# Mutating an antibody Fv against a ribbon-helix-helix protein

The target is a ribbon-helix-helix domain-containing protein from Kiloniella laminariae.

Target sequence: MPDTEVRKRSITIAGHRTSFTLEEAFWQQLRLVAQAEEISINRLVEKIDKTREGNLSSALRIFVLNRLLEQQEKQDSHV

Starting Fv, numbered sequentially along each chain: VH: QVQLQESGPGLVAPSQSLSITCTVSGFSLTSYAVNWVRQPPGKGLEWLGMIGPSGSAYYNSALKSRLSISKDNSKSQVFLKMNSLHTDDTARYYCARLYLLYLNYWGQGTTVTVSS VL: DIVLTQSPASLSASVGETVTITCRASGNIDNDLAWYQQKQGKSPQLLVYYASRLKDGVPSRFSGSGSGTQYSLKINSLQPDDFGSYYCQHFGNRALTFGGGTKLEIK

The two are predicted to dock like this:
């Protein structure tokens, strides 16, 4: 799968399906976070959806970006 | 490193307004919501409200008429204002960062005493 | 709106004992529950998130469990540093709700 391919994704929240689009590269990062948190990717997306202020796809991309930036800052602070 | 620090007036008279500033570092206010929580002496934690990355604010419904939360992203500061103070508003006031559904970093808190 | 009821409100125990604190939710919260520890004079600190996951650096003698409306925090082999207050917390409908707290005192 190309990392830049935008794909439609679906999860169920309170019995209602929610759809969004997301590039495979971001989806793979979300899967890594879900694995580290020991929850399903659907549960992770649900948690992000509960606190989002914009559309879900944008919230997911920003979540991934912020996590990577914090990881980079931790690496830089251990000089 | 993520840090939050509260700064407030210490002593305030009843019927006046309270203003507290939370200064943050190690993260952007455009990326994370910040919450306000207070604790009266010898009592439990009470959520006051939060402000999200876009600047939308949400409040404890019991206190909403007296509360205002705002922020200045460029100064990394979040502001809590509470009007019409009562002695029951005496508490330690905290700011804390929301991550997913929980508060993973807290400030040290600042004590506000409402007394004549 | 979800209400969290903690029990007991206070508890006395000795170093080396095992204690359990409970948090009951007024409706199903599907493991969206956190536990905080507050030592005297200090800020609350996150211990457990998603009902059972320990925050990095929290000793393994702490454990969270539960599902649905019933949740527990267990502390094995109490240490002097464990005394203080414990709070459960839920996030829903863009608001945080705290339990009333459990004060854990040295016997």
């Amino acid at each position: 799968m190309p990392d830049t391919e935008v794909r439609k994704r679906s999860i169920t929240i309170a019995g209602h399906r929610t759809s969004f689009t997301l590039e495979e590269a971001f989806w793979q990062q979300l899967r890594l976070v879900a694995q580290a948190e020991e929850i399903s990717i659907n549960r992770l997306v649900e948690k992000i959806d509960k606190t989002r202020e914009g559309n879900l796809s944008s919230a997911l991309r920003i979540f991934v970006l912020n996590r990577l930036l914090e990881q980079q800052e931790k690496q830089d602070s251990h000089v | 490193q993520v840090q939050l620090q509260e700064s407030g007036p210490g002593l305030v008279a009843p019927s006046q307004s309270l203003s507290i500033t939370c200064t943050v570092s190690g993260f952007s206010l455009t990326s994370y919501a910040v919450n306000w929580v207070r604790q009266p002496p010898g009592k439990g934690l009470e959520w006051l409200g939060m402000i999200g990355p876009s600047g939308s604010a949400y409040y404890n419904s019991a206190l909403k008429s007296r509360l205002s939360i705002s922020k200045d992203n460029s100064k990394s500061q979040v502001f809590l204002k509470m009007n019409s103070l009562h002695t029951d508003d005496t508490a330690r006031y905290y700011c804390a960062r929301l991550y997913l559904l929980y508060l993973n970093y807290w400030g040290q808190g600042t004590t506000v005493t409402v007394s004549s | 709106d979800i209400v969290l009821t903690q029990s007991p409100a206070s508890l006395s125990a000795s170093v080396g004992e095992t204690v359990t604190i409970t948090c009951r939710a007024s409706g199903n919260i599907d493991n969206d529950l956190a536990w905080y520890q507050q030592k005297q004079g200090k800020s609350p600190q996150l211990l457990v998130y998603y009902a059972s996951r320990l925050k990095d650096g929290v000793p393994s003698r702490f454990s969270g469990s539960g599902s649905g409306t019933q949740y527990s925090l267990k502390i094995n082999s109490l240490q002097p540093d464990d005394f203080g207050s414990y709070y459960c917390q839920h996030f829903g409908n863009r608001a945080l709700t705290f339990g009333g707290g459990t004060k854990l005192e040295i016997k």

Every structure and outcome here is a computed prediction, unconfirmed by experiment.

## 1. VH S31L/S54R and VL K55R

VH S31 hydrogen-bonds to target N66 and VH S54 to target E53, while VL K55 has no lasting contact. Is this candidate a stronger binder?

No, it is predicted to bind about as well, so the starting design stays. VH L31 meets target L65, and VH G55 and S56 gain hydrogen bonds to target E53. The bonds from both replaced serine side chains disappear, perhaps cancelling those gains.

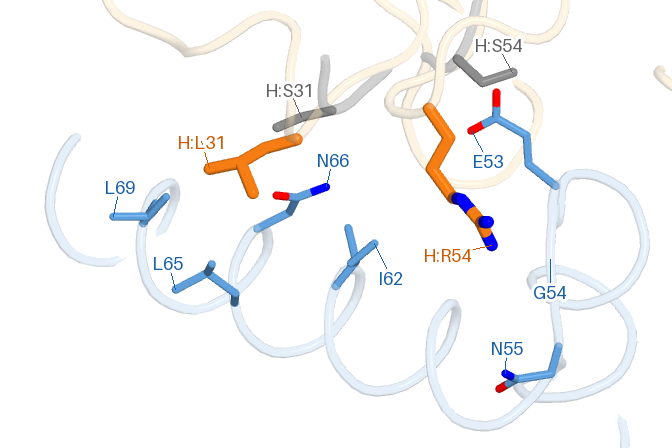
VH S54R/S31L near target E53, L65 and N66, with old side chains gray, new ones orange and target residues blue. Here and below, any dashes link polar atoms that lie close in one sampled model; the description keeps to bonds found in a majority of the models.

## 2. VH P53Y

VH P53 only grazes target E53. Does tyrosine make the binder stick better?

No, predicted binding stays roughly where it was, and the mutation is dropped. The tyrosine lies against target R52 and E53 and hydrogen-bonds with the latter, so the contacts do not explain the lack of gain.

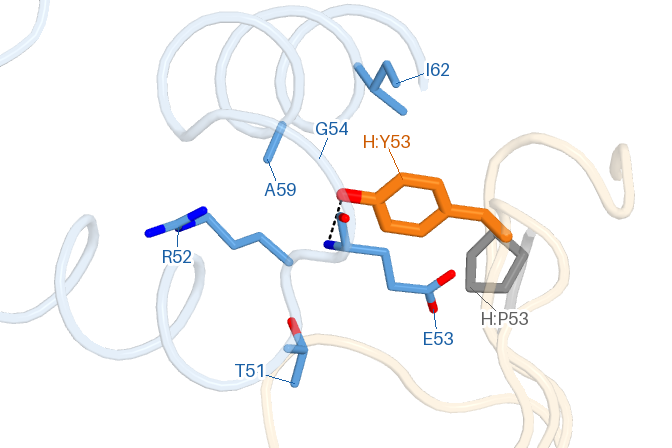
VH P53Y beside target R52, E53 and I62.

## 3. VH P53Q/Y99H and VL Y50R

VH P53 brushes target E53, VH Y99 rests on target F63, and VL Y50 lies against target I39 and K47. Do these mutations improve binding?

No, they bring a large predicted regression, and the binder cannot be placed reliably. Losing the tyrosine rings may be responsible, though no mutation is tested alone.

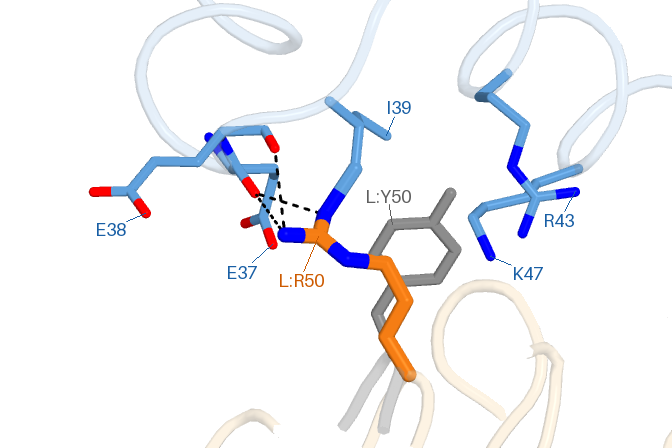
VL Y50R near target E37, I39 and K47.

## 4. VH G52E/Y99S/L100A/L101Q

VH G52 skims target E53. In CDR-H3, VH Y99 and L100 meet target F63, VH L100 also touches target L44, and VH L101 lies along target K47 and K50. Is this candidate stronger than the best design so far?

No, it is predicted to be far weaker, with no dependable binding arrangement. Stripping the loop's hydrophobic bulk is a likely cause, and the new glutamate may also repel target E53.

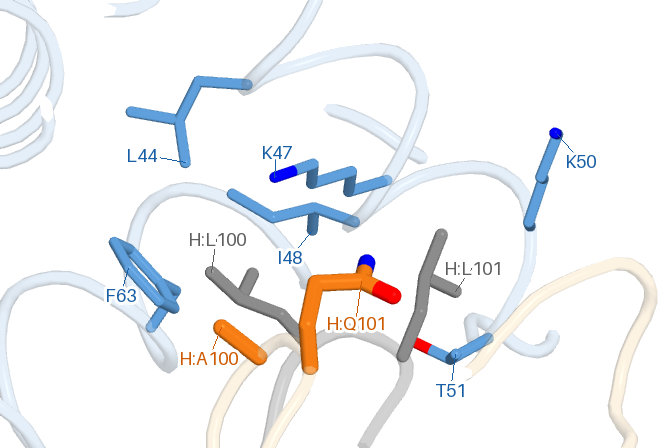
VH L100A/L101Q among target L44, K47, K50 and F63.

## 5. VL Y50F

VL Y50, in CDR-L2, leans on target I39 and K47. Does removing its hydroxyl leave binding better or worse?

Better, the prediction says, and this becomes the best design so far. Phenylalanine keeps those contacts and adds target E37, suggesting that the ring does the useful work in this setting.

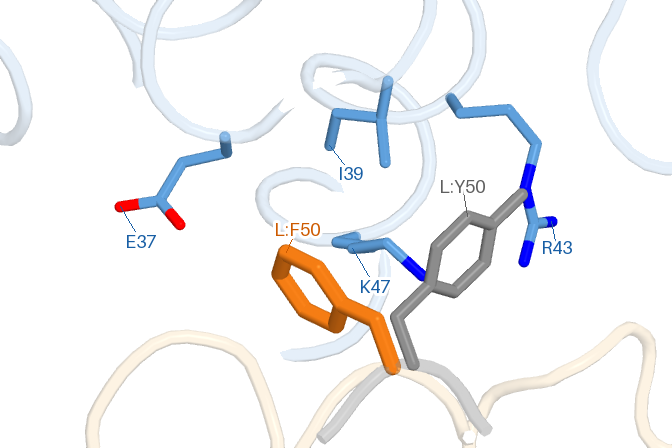
VL Y50F against target E37, I39 and K47.

## 6. VH G52M/S54H and VL F91L

VH G52 hardly reaches target E53, VH S54 hydrogen-bonds to it, and VL F91 covers target T51. Is it true that this candidate binds more poorly?

Yes, predicted binding is worse. VH M52 gains contact with target T51 and E53, and VH H54 preserves the serine's bonds, but VL L91 nearly loses target T51. The missing ring could matter, as could crowding in CDR-H2.

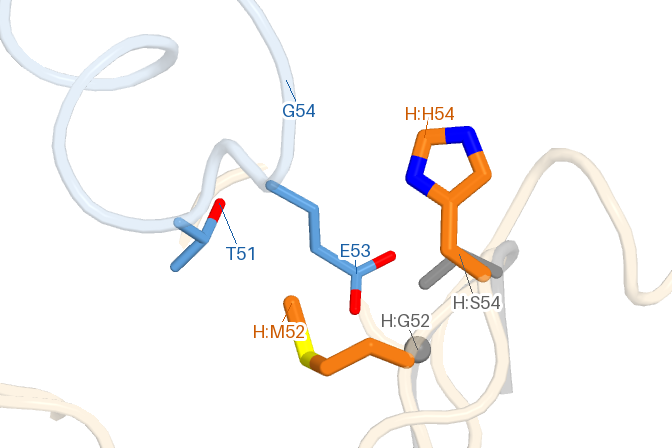
VH S54H/G52M near target T51 and E53.

## 7. VH S54G/Y102H and VL F50Y/F91Y

VH S54 bonds to target E53, and VH Y102 has no stable contact. VL F50 touches target E37, I39 and K47, while VL F91 sits on target T51. Is this a stronger binder?

Yes, it is predicted to be stronger, and all the mutations carry forward. VL Y91 retains target T51 and hydrogen-bonds to the backbone of target K50. The restored VL Y50 bonds to target E37, which VL Y49 releases. The backbones of VH G54, G55 and S56 engage target E53, possibly helped by glycine's flexibility. No single mutation can take the credit.

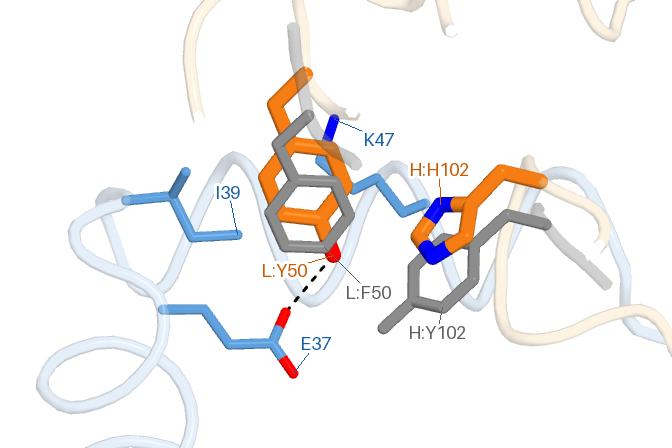
VL F50Y and VH Y102H, with target E37, I39 and K47.

## 8. VH S31L/Y32M/P53Y

In CDR-H1, VH S31 and Y32 hydrogen-bond to target N66 and E70 respectively, while VH P53 in CDR-H2 grazes target E53. Do these mutations make the binder stick better?

Yes, modelled binding improves, giving a new best design so far. VH L31 settles against target I62, L65 and N66, and VH M32 meets target N66. VH Y53 hydrogen-bonds with target E53 and reaches target I62. Burying this nonpolar helix surface may outweigh the lost bonds. VH S31L and P53Y appear earlier in neutral candidates, but the different backgrounds prevent crediting VH Y32M alone.

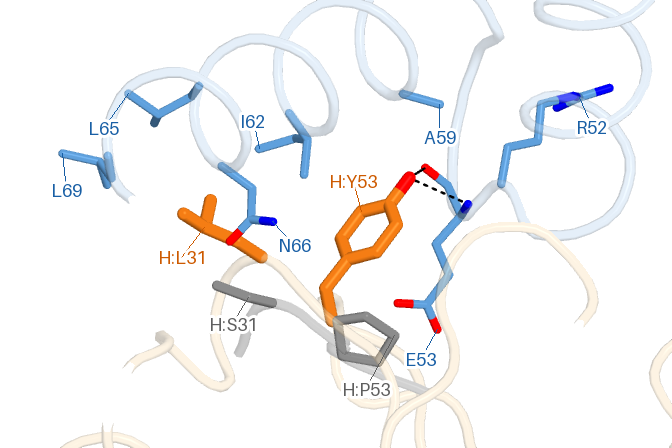
VH S31L/P53Y beside target E53, I62, L65 and N66.

## 9. VH S56N/L98F and VL Y50F

VH S56 bonds to target E53, VH L98 brushes target T51, and VL Y50 bonds to target E37. Is this candidate an improvement?

No, predicted binding is neither better nor worse, and nothing is kept. VH N56 still holds target E53, and VH F98 rests on target T51. VL F50 loses the bond to target E37, but VL Y49 and R53 form polar contacts with it, perhaps compensating.

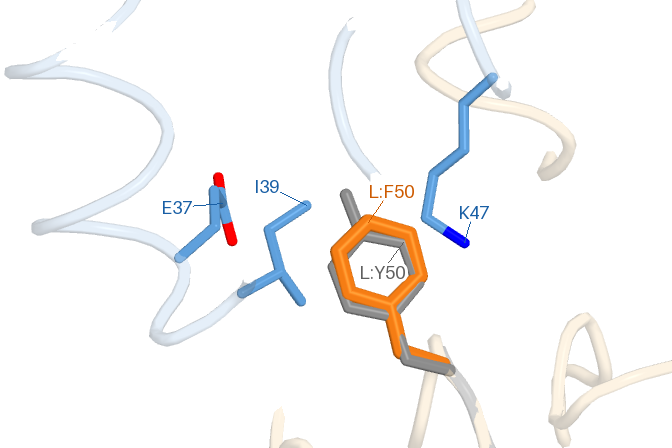
VL Y50F next to target E37, I39 and K47.

## 10. VH G26A/G52T and VL R53Y/Y91D

VH G26 and G52 skim target E73 and E53 respectively. VL R53 forms a salt bridge with target E38, and VL Y91 holds target K50 and T51. Is this stronger than the best design so far?

No, it is computed to be much weaker. VL D91 loses steady contact, and VL Y53 cannot replace the salt bridge. VH T52 bonds to target E53, but the backbone of VH residues 54 to 56 lets go. Any of these losses could contribute.

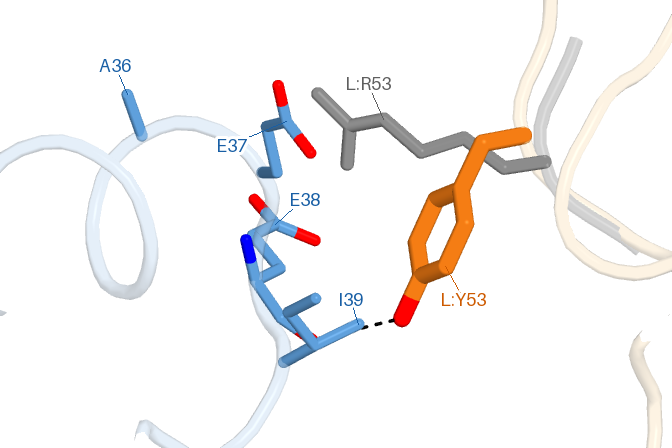
VL R53Y near target A36, E37 and E38.

## 11. VL L96I

VL L96, in CDR-L3, makes no consistent target contact. Does isoleucine leave binding better or worse?

Neither; predicted binding looks about equal, and leucine stays. Isoleucine also sits clear of the target, which probably explains why.

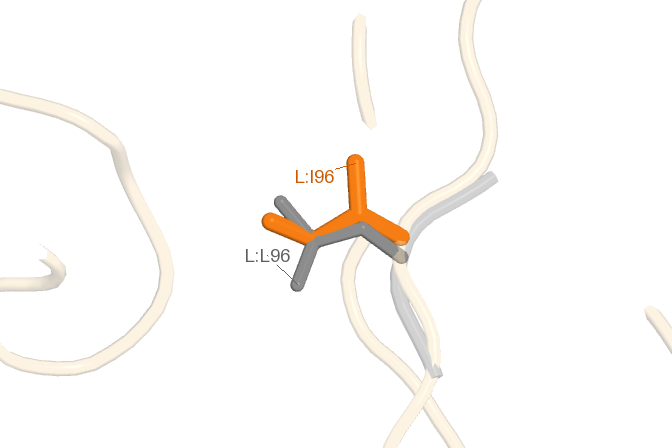
VL L96I, with no target residue close enough to show.

## 12. VH Y53M/S56K and VL Y91S/R94A

VH Y53 and S56 hydrogen-bond with target E53, while VL Y91 and R94 bond to the backbones of target K50 and R52 respectively. Does this candidate bind more poorly?

Yes, far more poorly in the prediction, which yields no trustworthy placement. Removing aromatic rings and hydrogen-bonding groups together plausibly undoes the grip on this stretch of the target.

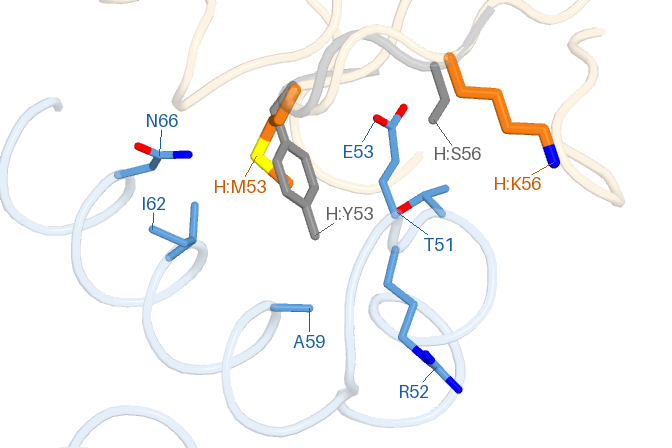
VH Y53M/S56K near target R52, E53 and I62.

## 13. VH L98M

VH L98 makes only glancing contact with target T51. Is the methionine variant a stronger binder?

No, it is expected to bind about as well and is set aside. Methionine is just as peripheral. VL Y91 loses its bond to target K50, suggesting that this bond alone is not decisive.

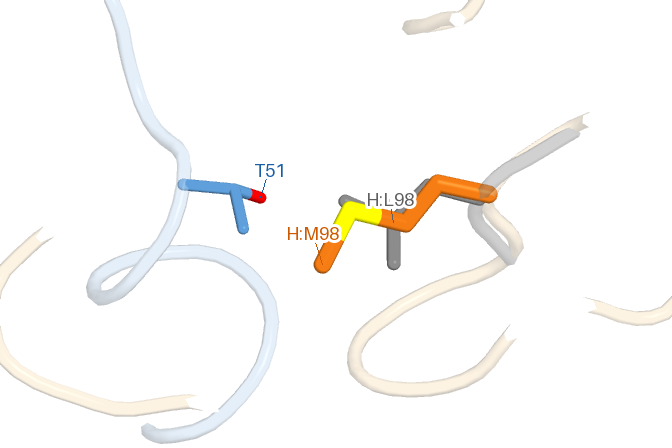
VH L98M beside target T51.

## 14. VH L101I

VH L101 lies along target K47 and K50. Does isoleucine help the binder stick?

No, modelled binding hardly moves, so leucine remains. VH I101 keeps only target K47, while VH Y53 picks up target R52. The similar size and nonpolar character probably make the swap tolerable.

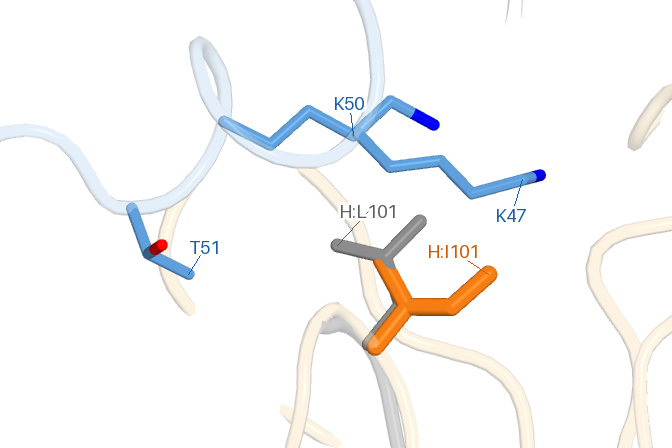
VH L101I near target K47, K50 and T51.

## 15. VH L100I and VL Y50R/R53Y/Y91W

VH L100 nestles among target L44, K47, I48 and F63. VL Y50 touches target E37, I39 and K47, VL R53 pairs with target E38, and VL Y91 holds target K50 and T51. Is this an improvement?

No, it is a large predicted regression. VH I100 loses target L44 and I48, VL W91 loses target K50, and VL Y53 gives up the salt bridge. VL R50 gains a salt bridge to target E37 but leaves target K47. The new charge pair apparently cannot offset these losses.

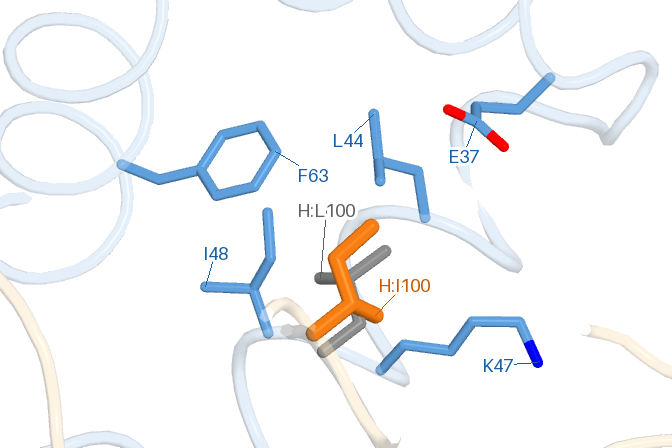
VH L100I among target L44, K47, I48 and F63.

## What the predictions favor

Candidate 8 is the overall best, predicted to bind far better than the start, with a confidently modelled interface. It carries VH S31L/Y32M/P53Y/S54G/Y102H and VL F91Y.

Final sequence: VH: QVQLQESGPGLVAPSQSLSITCTVSGFSLTLMAVNWVRQPPGKGLEWLGMIGYGGSAYYNSALKSRLSISKDNSKSQVFLKMNSLHTDDTARYYCARLYLLHLNYWGQGTTVTVSS VL: DIVLTQSPASLSASVGETVTITCRASGNIDNDLAWYQQKQGKSPQLLVYYASRLKDGVPSRFSGSGSGTQYSLKINSLQPDDFGSYYCQHYGNRALTFGGGTKLEIK

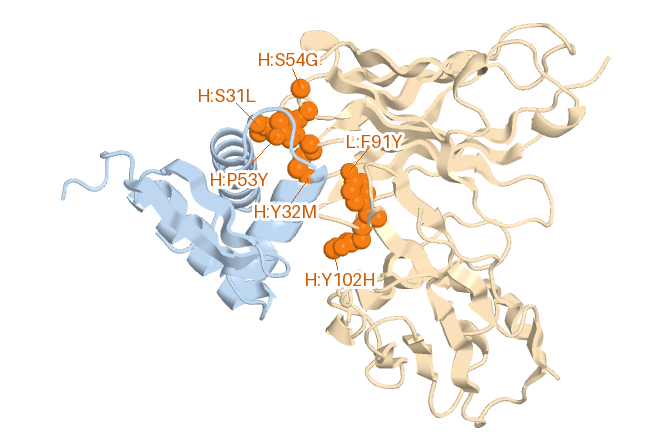
The final complex, with the target pale blue, the binder pale orange and mutated side chains as orange spheres.

The predictions favor a hydrophobic center, with VH Y99, L100 and L101 covering target L44, I48, F63 and the neighboring lysines. Beside it, they favor nonpolar VH L31 and aromatic VH Y53 near target I62, and a CDR-H2 backbone able to hydrogen-bond with target E53. Tyrosine or phenylalanine suits VL positions 50 and 91.

Complementary charges surround this center: VL D32 with target R43, K47 and K50, VL R53 with target E38, and VH R97 with target E70.

The predictions disfavor small or polar replacements in the CDR-H3 center, arginine at VL 50, and leucine, aspartate, serine or tryptophan at VL 91, though each warning comes from mutations made in combination.